# Editing a nanobody against a MazG domain

The nanobody covers a helical surface of a MazG nucleotide pyrophosphohydrolase domain protein, where methionine, isoleucine and tryptophan side chains lie among arginines and acidic residues. All structures here are predictions, and every effect on binding is computed from them rather than measured.

Target sequence: MRIRDFQNWILEKYGQRDNERGTSGTFMWFIEEVGELATALHGDDIDNKHEEFADVFAWLCTLANINGVDLEKAIEKYTVKGVEGFK

Starting nanobody: QVQLVESGGGLVQAGGSLRLSCVVSGSISDRYLFGWYRQAPGKQRELVAAISSSGLIAYVDSVKGRFTISKDNAKKTVYLQMNSLKPEDTADYFCNLEEKDLELTDVWGQGTQVTVSS

Structure prediction before any mutation:
């Protein structure tokens, strides 16, 4: 599954509710999930680590969808333009 | 079965204040986001204020400095203190709870009407 396919899957399933919550509410959830990932990284449960990485990634994809960002195109900053994209 | 019951709406003159309450029944997970939303006739429902389980707070720009969201964990109640009310604040106000357990779920209250007269 490509990153763009996952973004589209999220948009189809959750897009109306995500847009209603908006960027601010969605960012609050993203921060909550980053906190859960931090907790998982201090533990030994590999299944929990997979879940928390997936959750953080899904919330990032939701933020991207709300803000009109194609993540596969965005990562071309690194994969095509190289490190000069750091600012 | 989580349920939300709003109260505190009504008719108020411009410049006045109201305090909305949202009482939560049932068990709440430790990961949640409470939100107050509003919907004026013919408009989409919009987030007004939100408070997370970790205590993060956000407001839409139009209410900053006038509205305050807060929670009382012992009473399982979320509040929206609305000061300096304007006619454009007239709407149905809804309490929303999003919870993450295994998956994200949400629950809505039935709403309470706020009418601000000039």
């Amino acid at each position: 599954m490509r990153i763009r396919d996952f973004q589209n899957w999220i948009l189809e399933k959750y897009g109306q509710r995500d847009n209603e919550r908006g960027t601010s509410g969605t960012f609050m959830w993203f921060i909550e999930e980053v906190g859960e990932l931090a907790t998982a990284l201090h533990g030994d449960d590999i299944d929990n680590k997979h879940e928390e990485f997936a959750d953080v990634f899904a919330w990032l994809c939701t933020l991207a969808n709300i803000n009109g960002v194609d993540l596969e195109k965005a990562i071309e900053k690194y994969t095509v333009k190289g490190v000069e994209g750091f600012k | 079965q989580v349920q939300l019951v709003e109260s505190g709406g009504g008719l108020v003159q411009a410049g006045g204040s109201l305090r909305l309450s949202c009482v939560v029944s049932g068990s709440i997970s430790d990961r949640y986001l409470f939100g107050w939303y509003r919907q004026a006739p013919g408009k989409q429902r919009e987030l007004v204020a939100a408070i997370s389980s970790s205590g993060l707070i956000a407001y839409v720009d139009s209410v900053k400095g006038r509205f305050t969201i807060s929670k009382d964990n012992a009473k399982k109640t979320v509040y929206l203190q609305m000061n300096s009310l304007k006619p454009e604040d007239t709407a149905d106000y809804f309490c929303n709870l999003e919870e993450k357990d295994l998956e994200l779920t949400d629950v809505w209250g039935q709403g309470t009407q706020v009418t601000v007269s000039s």

Numbering runs sequentially along each chain, without an antibody scheme. Every edit is to the nanobody, and each variant is built on and compared with the reference, the best design so far.

## L33Y/K100M

What comes of tyrosine in CDR1 with methionine in CDR3? The modelled interaction gets weaker. Y33 keeps leucine's packing on target M28 and W29 but loses G25. M100 still touches target W29 but cannot form lysine's salt bridges to E33 and D55. Either edit could be responsible.

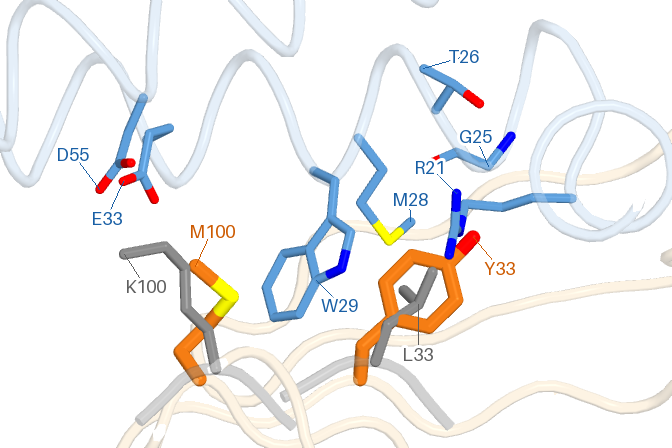
L33Y/K100M near target M28, W29, E33 and D55, with old side chains gray, new ones orange and target residues blue. The close-ups each come from a single predicted structure, whose polar contacts are dashed; the description keeps to bonds found in a majority of the models.

## R31G/S52P

How do glycine in CDR1 and proline in CDR2 fare? The variant is a far poorer predicted binder. The edits remove the arginine that pairs with target E36 and the hydroxyl that hydrogen-bonds to target E32. The model cannot place this binder reliably, so its new contacts are unknown.

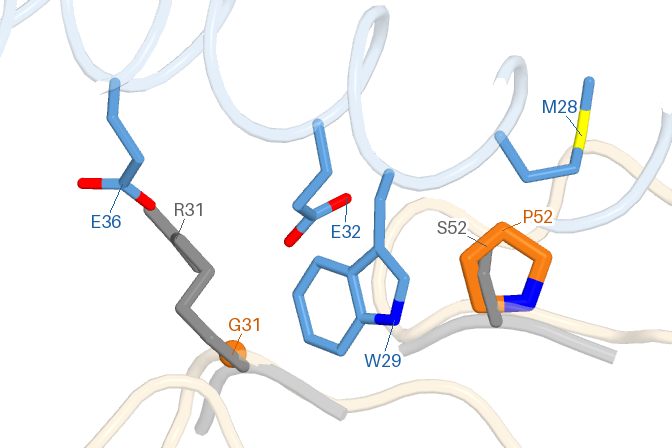
R31G/S52P with target E32 and E36.

## L33M

Does methionine suit this CDR1 position? The variant is predicted to bind more tightly and becomes the reference. M33 packs on target M28 and W29, though leucine's G25 contact goes. Framework L47 gains a backbone hydrogen bond to target E20 and packs on R21, while other contacts lapse. A flexible hydrophobic chain may fit better, but the contacts do not settle this.

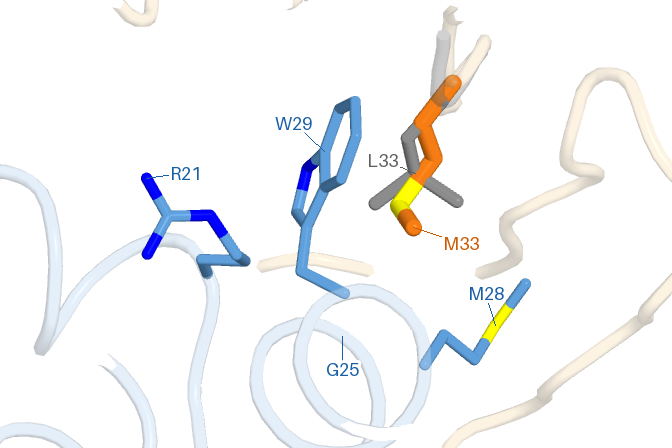
L33M with target G25, M28 and W29.

## E98Q

What if this CDR3 acid becomes an amide? It scores below the reference. Q98 keeps glutamate's packing and hydrogen bond with target W29, but salt bridges to target R17 and R21 give way to a hydrogen bond with R21. Binder Y37 and N96 also lose hydrogen bonds to R17. The negative charge probably matters.

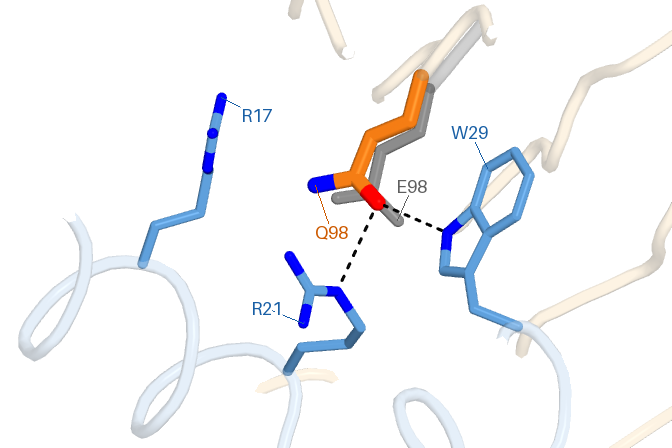
E98Q with target R17, R21 and W29.

## I28V

Does shortening this CDR1 side chain matter? Predicted binding is about the same, and the edit is not kept. Neither isoleucine nor valine makes lasting contact with the target.

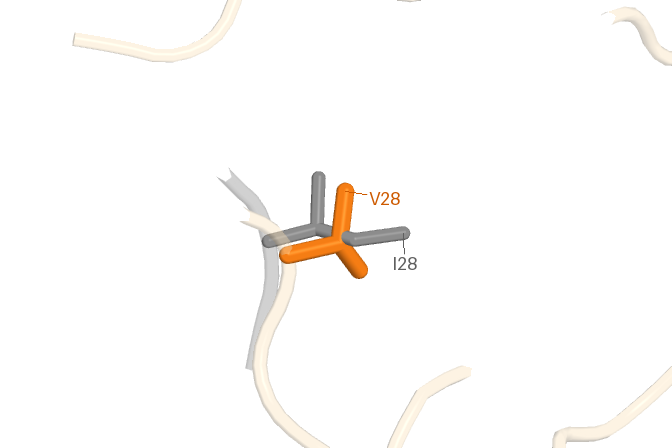
I28V, with no target residue near enough to draw.

## R31G/Y32I

What follows from editing these CDR1 neighbors? The variant is predicted to bind more weakly. R31's salt bridges to target E33 and E36 disappear, and G31 only grazes target W29, as position 32 does before and after. Binder K100 switches from target D55 to E36. Losing arginine is a plausible cause, though the edit is not isolated.

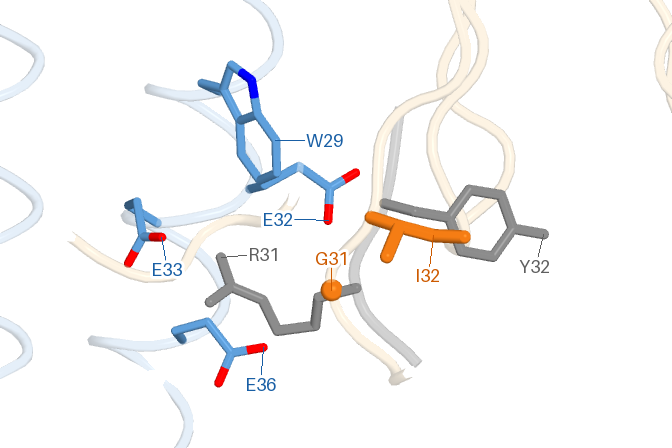
R31G/Y32I with target W29, E33 and E36.

## D30R/L102E

What do charge changes in CDR1 and CDR3 bring? The modelled interaction gets stronger, and both edits join the reference. Neither position holds a consistent target contact before or after, so contacts do not explain the gain or divide the credit.

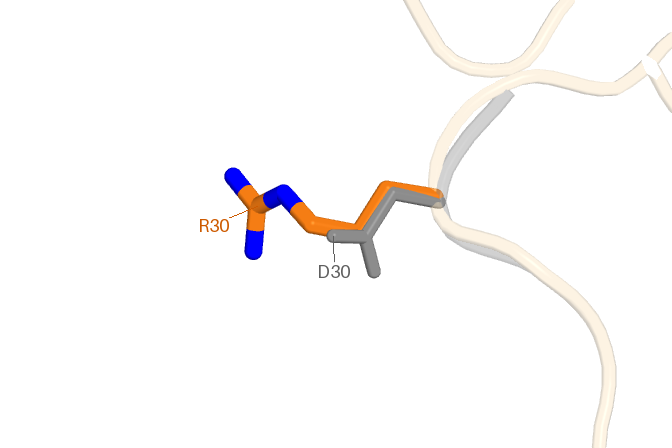
D30R, with no target residue near enough to draw.

## R31Y/E98T

Can hydroxyl-bearing residues replace these CDR1 and CDR3 charges? The variant scores far below the reference. Y31 packs on target E36 without arginine's salt bridges to E33 and E36. T98 touches target W29 and hydrogen-bonds to R17, but loses glutamate's salt bridges to R17 and R21 and its hydrogen bond to W29. Both losses may contribute.

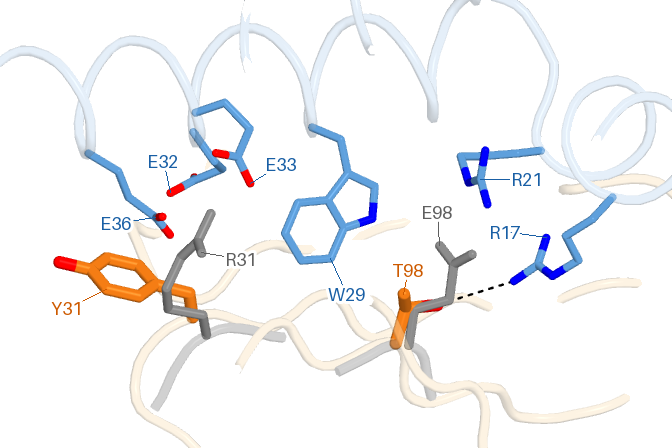
R31Y/E98T with target R17, R21, W29, E33 and E36.

## K100S

How does serine compare with lysine in CDR3? It gives a poorer predicted binder. Packing on target W29 survives, but the salt bridge to target D55 does not. This position appears to need a positive charge with enough reach to meet the acid.

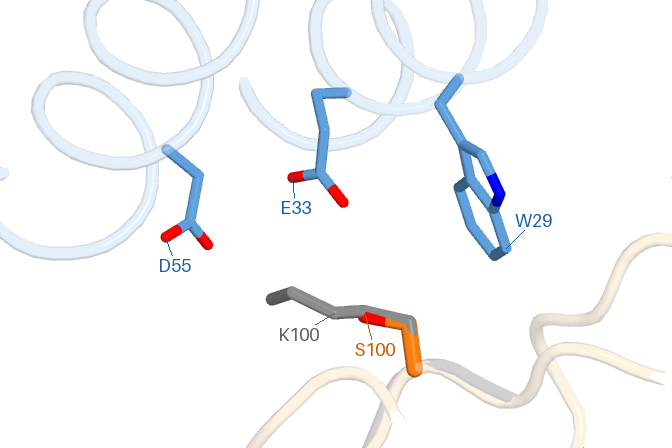
K100S with target W29, E33 and D55.

## A50Y

What does an aromatic ring do here in CDR2? The modelled interaction gets weaker. Alanine touches only target M28, whereas tyrosine also reaches R21, S24 and G25. However, binder Y37 and L47 lose their packing on target R21, and L47 loses its backbone hydrogen bond to E20. The ring seems to gain contacts by displacing useful ones.

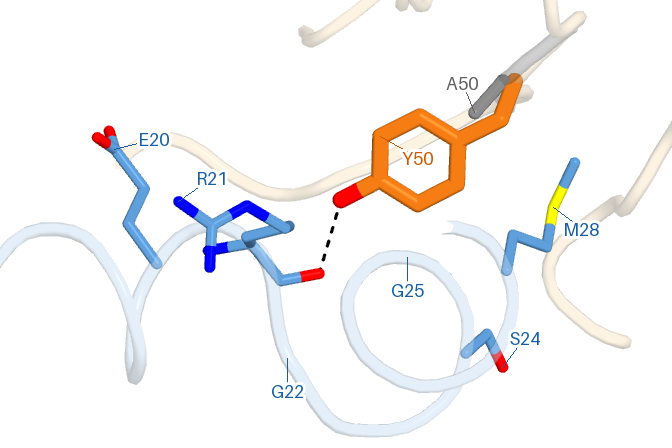
A50Y with target R21, S24, G25 and M28.

## I28V/D106R

What happens when valine in CDR1 accompanies a CDR3 charge reversal? The variant is a better predicted binder, and both edits carry forward. Aspartate's salt bridge to target R17 is replaced by arginine packing on R17 and pairing with target E20. Binder L104 gains packing on R17, while Y37, N96 and E98 lose polar bonds to it. V28 remains off the interface and made no difference alone, so D106R probably supplies the gain.

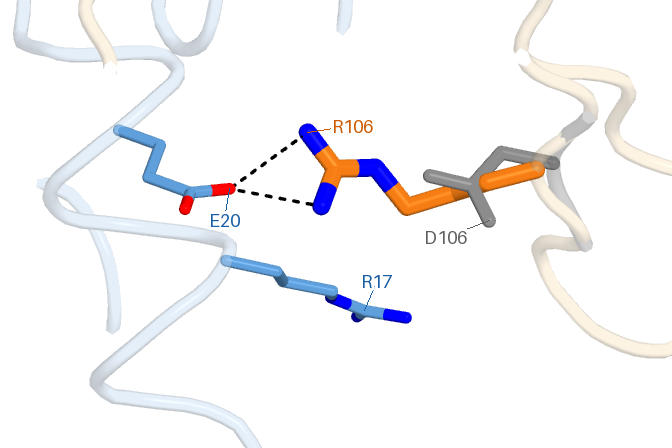
D106R with target R17 and E20.

## I57L

Does moving a branch in this CDR2 side chain matter? The variant scores about level with the reference, which keeps isoleucine. Both isomers merely brush target M28.

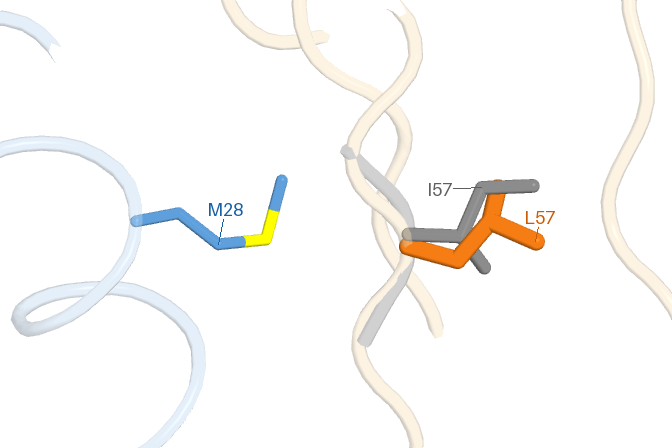
I57L with target M28.

## L104E

How does glutamate fare in place of this CDR3 leucine? The variant is predicted to bind far more weakly. Packing on target R17, W29 and W59 is exchanged for a hydrogen bond to target Y14. A carboxylate likely makes a poor substitute for a hydrophobic group against the two tryptophans.

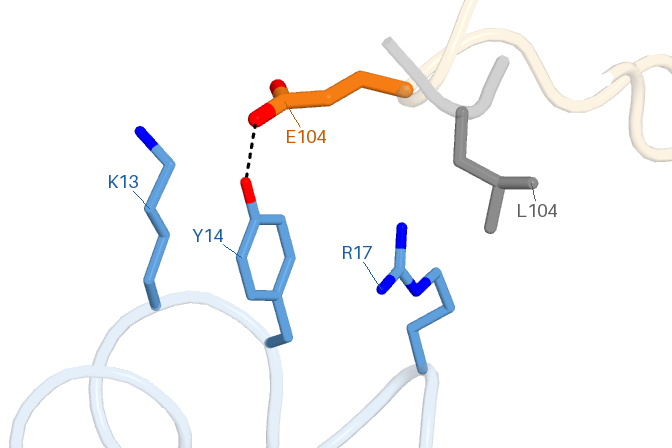
L104E with target K13, Y14 and R17, the old binder overlaid on the new pose.

## M33R

What about arginine at this CDR1 position? The modelled interaction gets much weaker. In the current reference, methionine packs on target R21, G25, M28 and W29, of which arginine retains only W29. A positive charge probably fits badly in a largely nonpolar patch bordered by a target arginine.

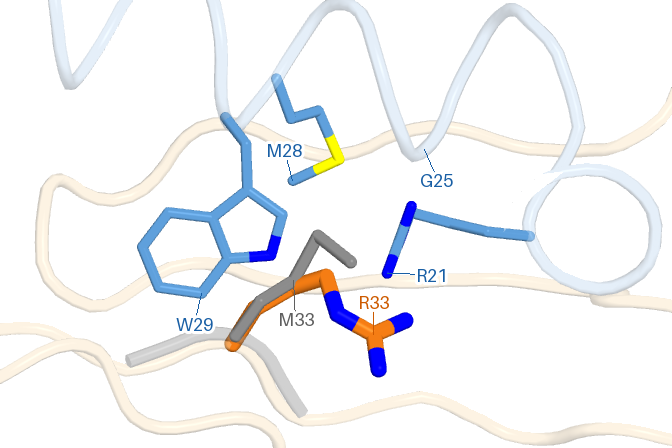
M33R with target R21, G25, M28 and W29.

## S52A/L104G

What results from smaller residues in CDR2 and CDR3? The variant is a much poorer predicted binder. Position 52 goes from grazing target M28 to packing on E32. G104 makes a backbone hydrogen bond to target R17 but lacks leucine's packing on R17, W29 and W59. Binder R30 also loses a salt bridge that the reference now makes to target E36. Given L104E, the missing leucine is the likelier cause.

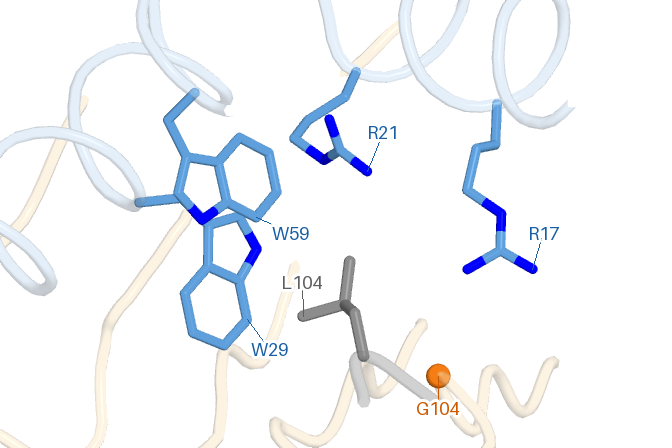
L104G with target R17, W29 and W59.

## S52T/E98S

How do threonine in CDR2 and serine in CDR3 perform together? They score far below the reference. T52 packs on target M28, which serine only skims, and hydrogen-bonds to E32. S98 still touches target W29, but loses glutamate's hydrogen bond to it and the salt bridge to R21. This fits the earlier losses at position 98, although threonine's share is unknown.

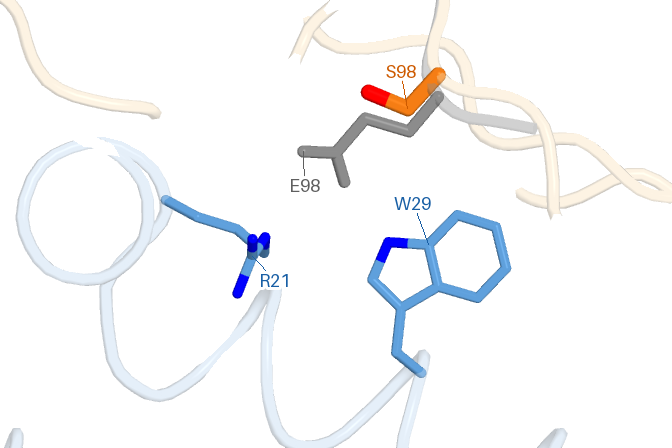
E98S with target R21 and W29.

## S52T/R106E

What if that threonine accompanies a CDR3 charge reversal? The variant is predicted to bind more weakly. T52 gains packing on target M28 and E32 and a hydrogen bond to E32. E106 keeps packing on target R17 but loses arginine's salt bridge to E20, and binder L47 loses its contacts with E20 and R21. An acid may be unfavorable near E20, but the two edits cannot be separated.

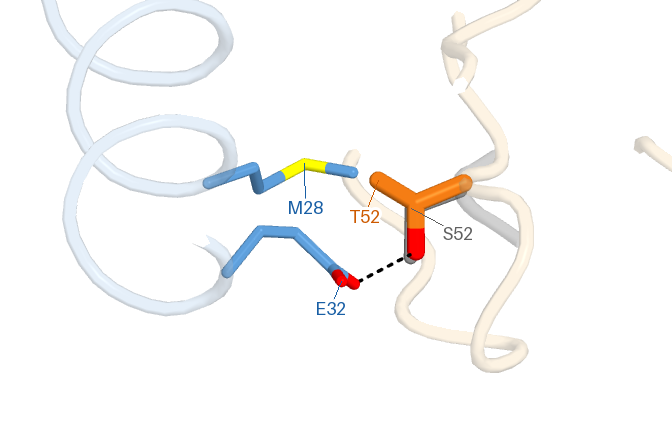
S52T with target M28 and E32.

## The resulting design

The best design carries I28V/D30R/L33M/L102E/D106R. It is a far better predicted binder than the starting nanobody, and its interface is modelled with confidence.

Final nanobody: QVQLVESGGGLVQAGGSLRLSCVVSGSVSRRYMFGWYRQAPGKQRELVAAISSSGLIAYVDSVKGRFTISKDNAKKTVYLQMNSLKPEDTADYFCNLEEKDEELTRVWGQGTQVTVSS

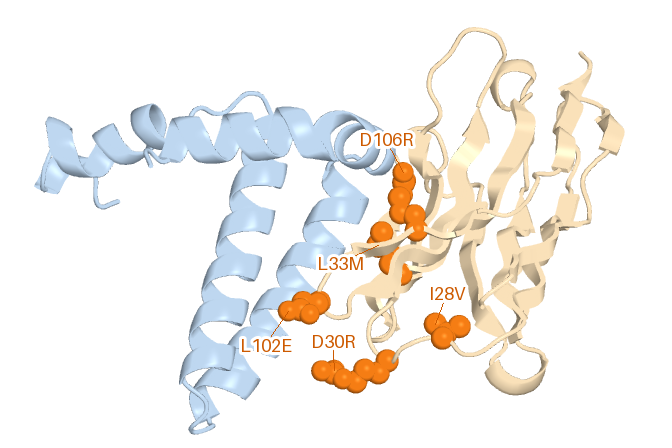
The final complex, with the target pale blue, the binder pale orange and side chains that differ from the start as orange spheres.

## What this target wants from a binder

The predictions favor a hydrophobic center: flexible methionine at binder position 33 against target M28 and W29, and leucine at 104 against target R17, W29 and W59. Position 50 does better as small alanine, which seems to leave room for framework Y37 and L47 to meet target E20 and R21.

Around that center, they favor matched charges. Binder E98 pairs with target R21 and hydrogen-bonds to W29, binder K100 reaches target D55, and binder R106 pairs with target E20. Binder R31 meets target E32, E33 and E36, although it is never edited alone. R30 and E102 are supported only as a pair: in the final model, R30 bridges to target E36, while E102 lies near the like-charged target E51.

The predictions argue against arginine at 33, an acid or glycine at 104, a bulky ring at 50, and neutralizing 98, 100 or probably 31. Conservative swaps at 28 and 57 make little predicted difference.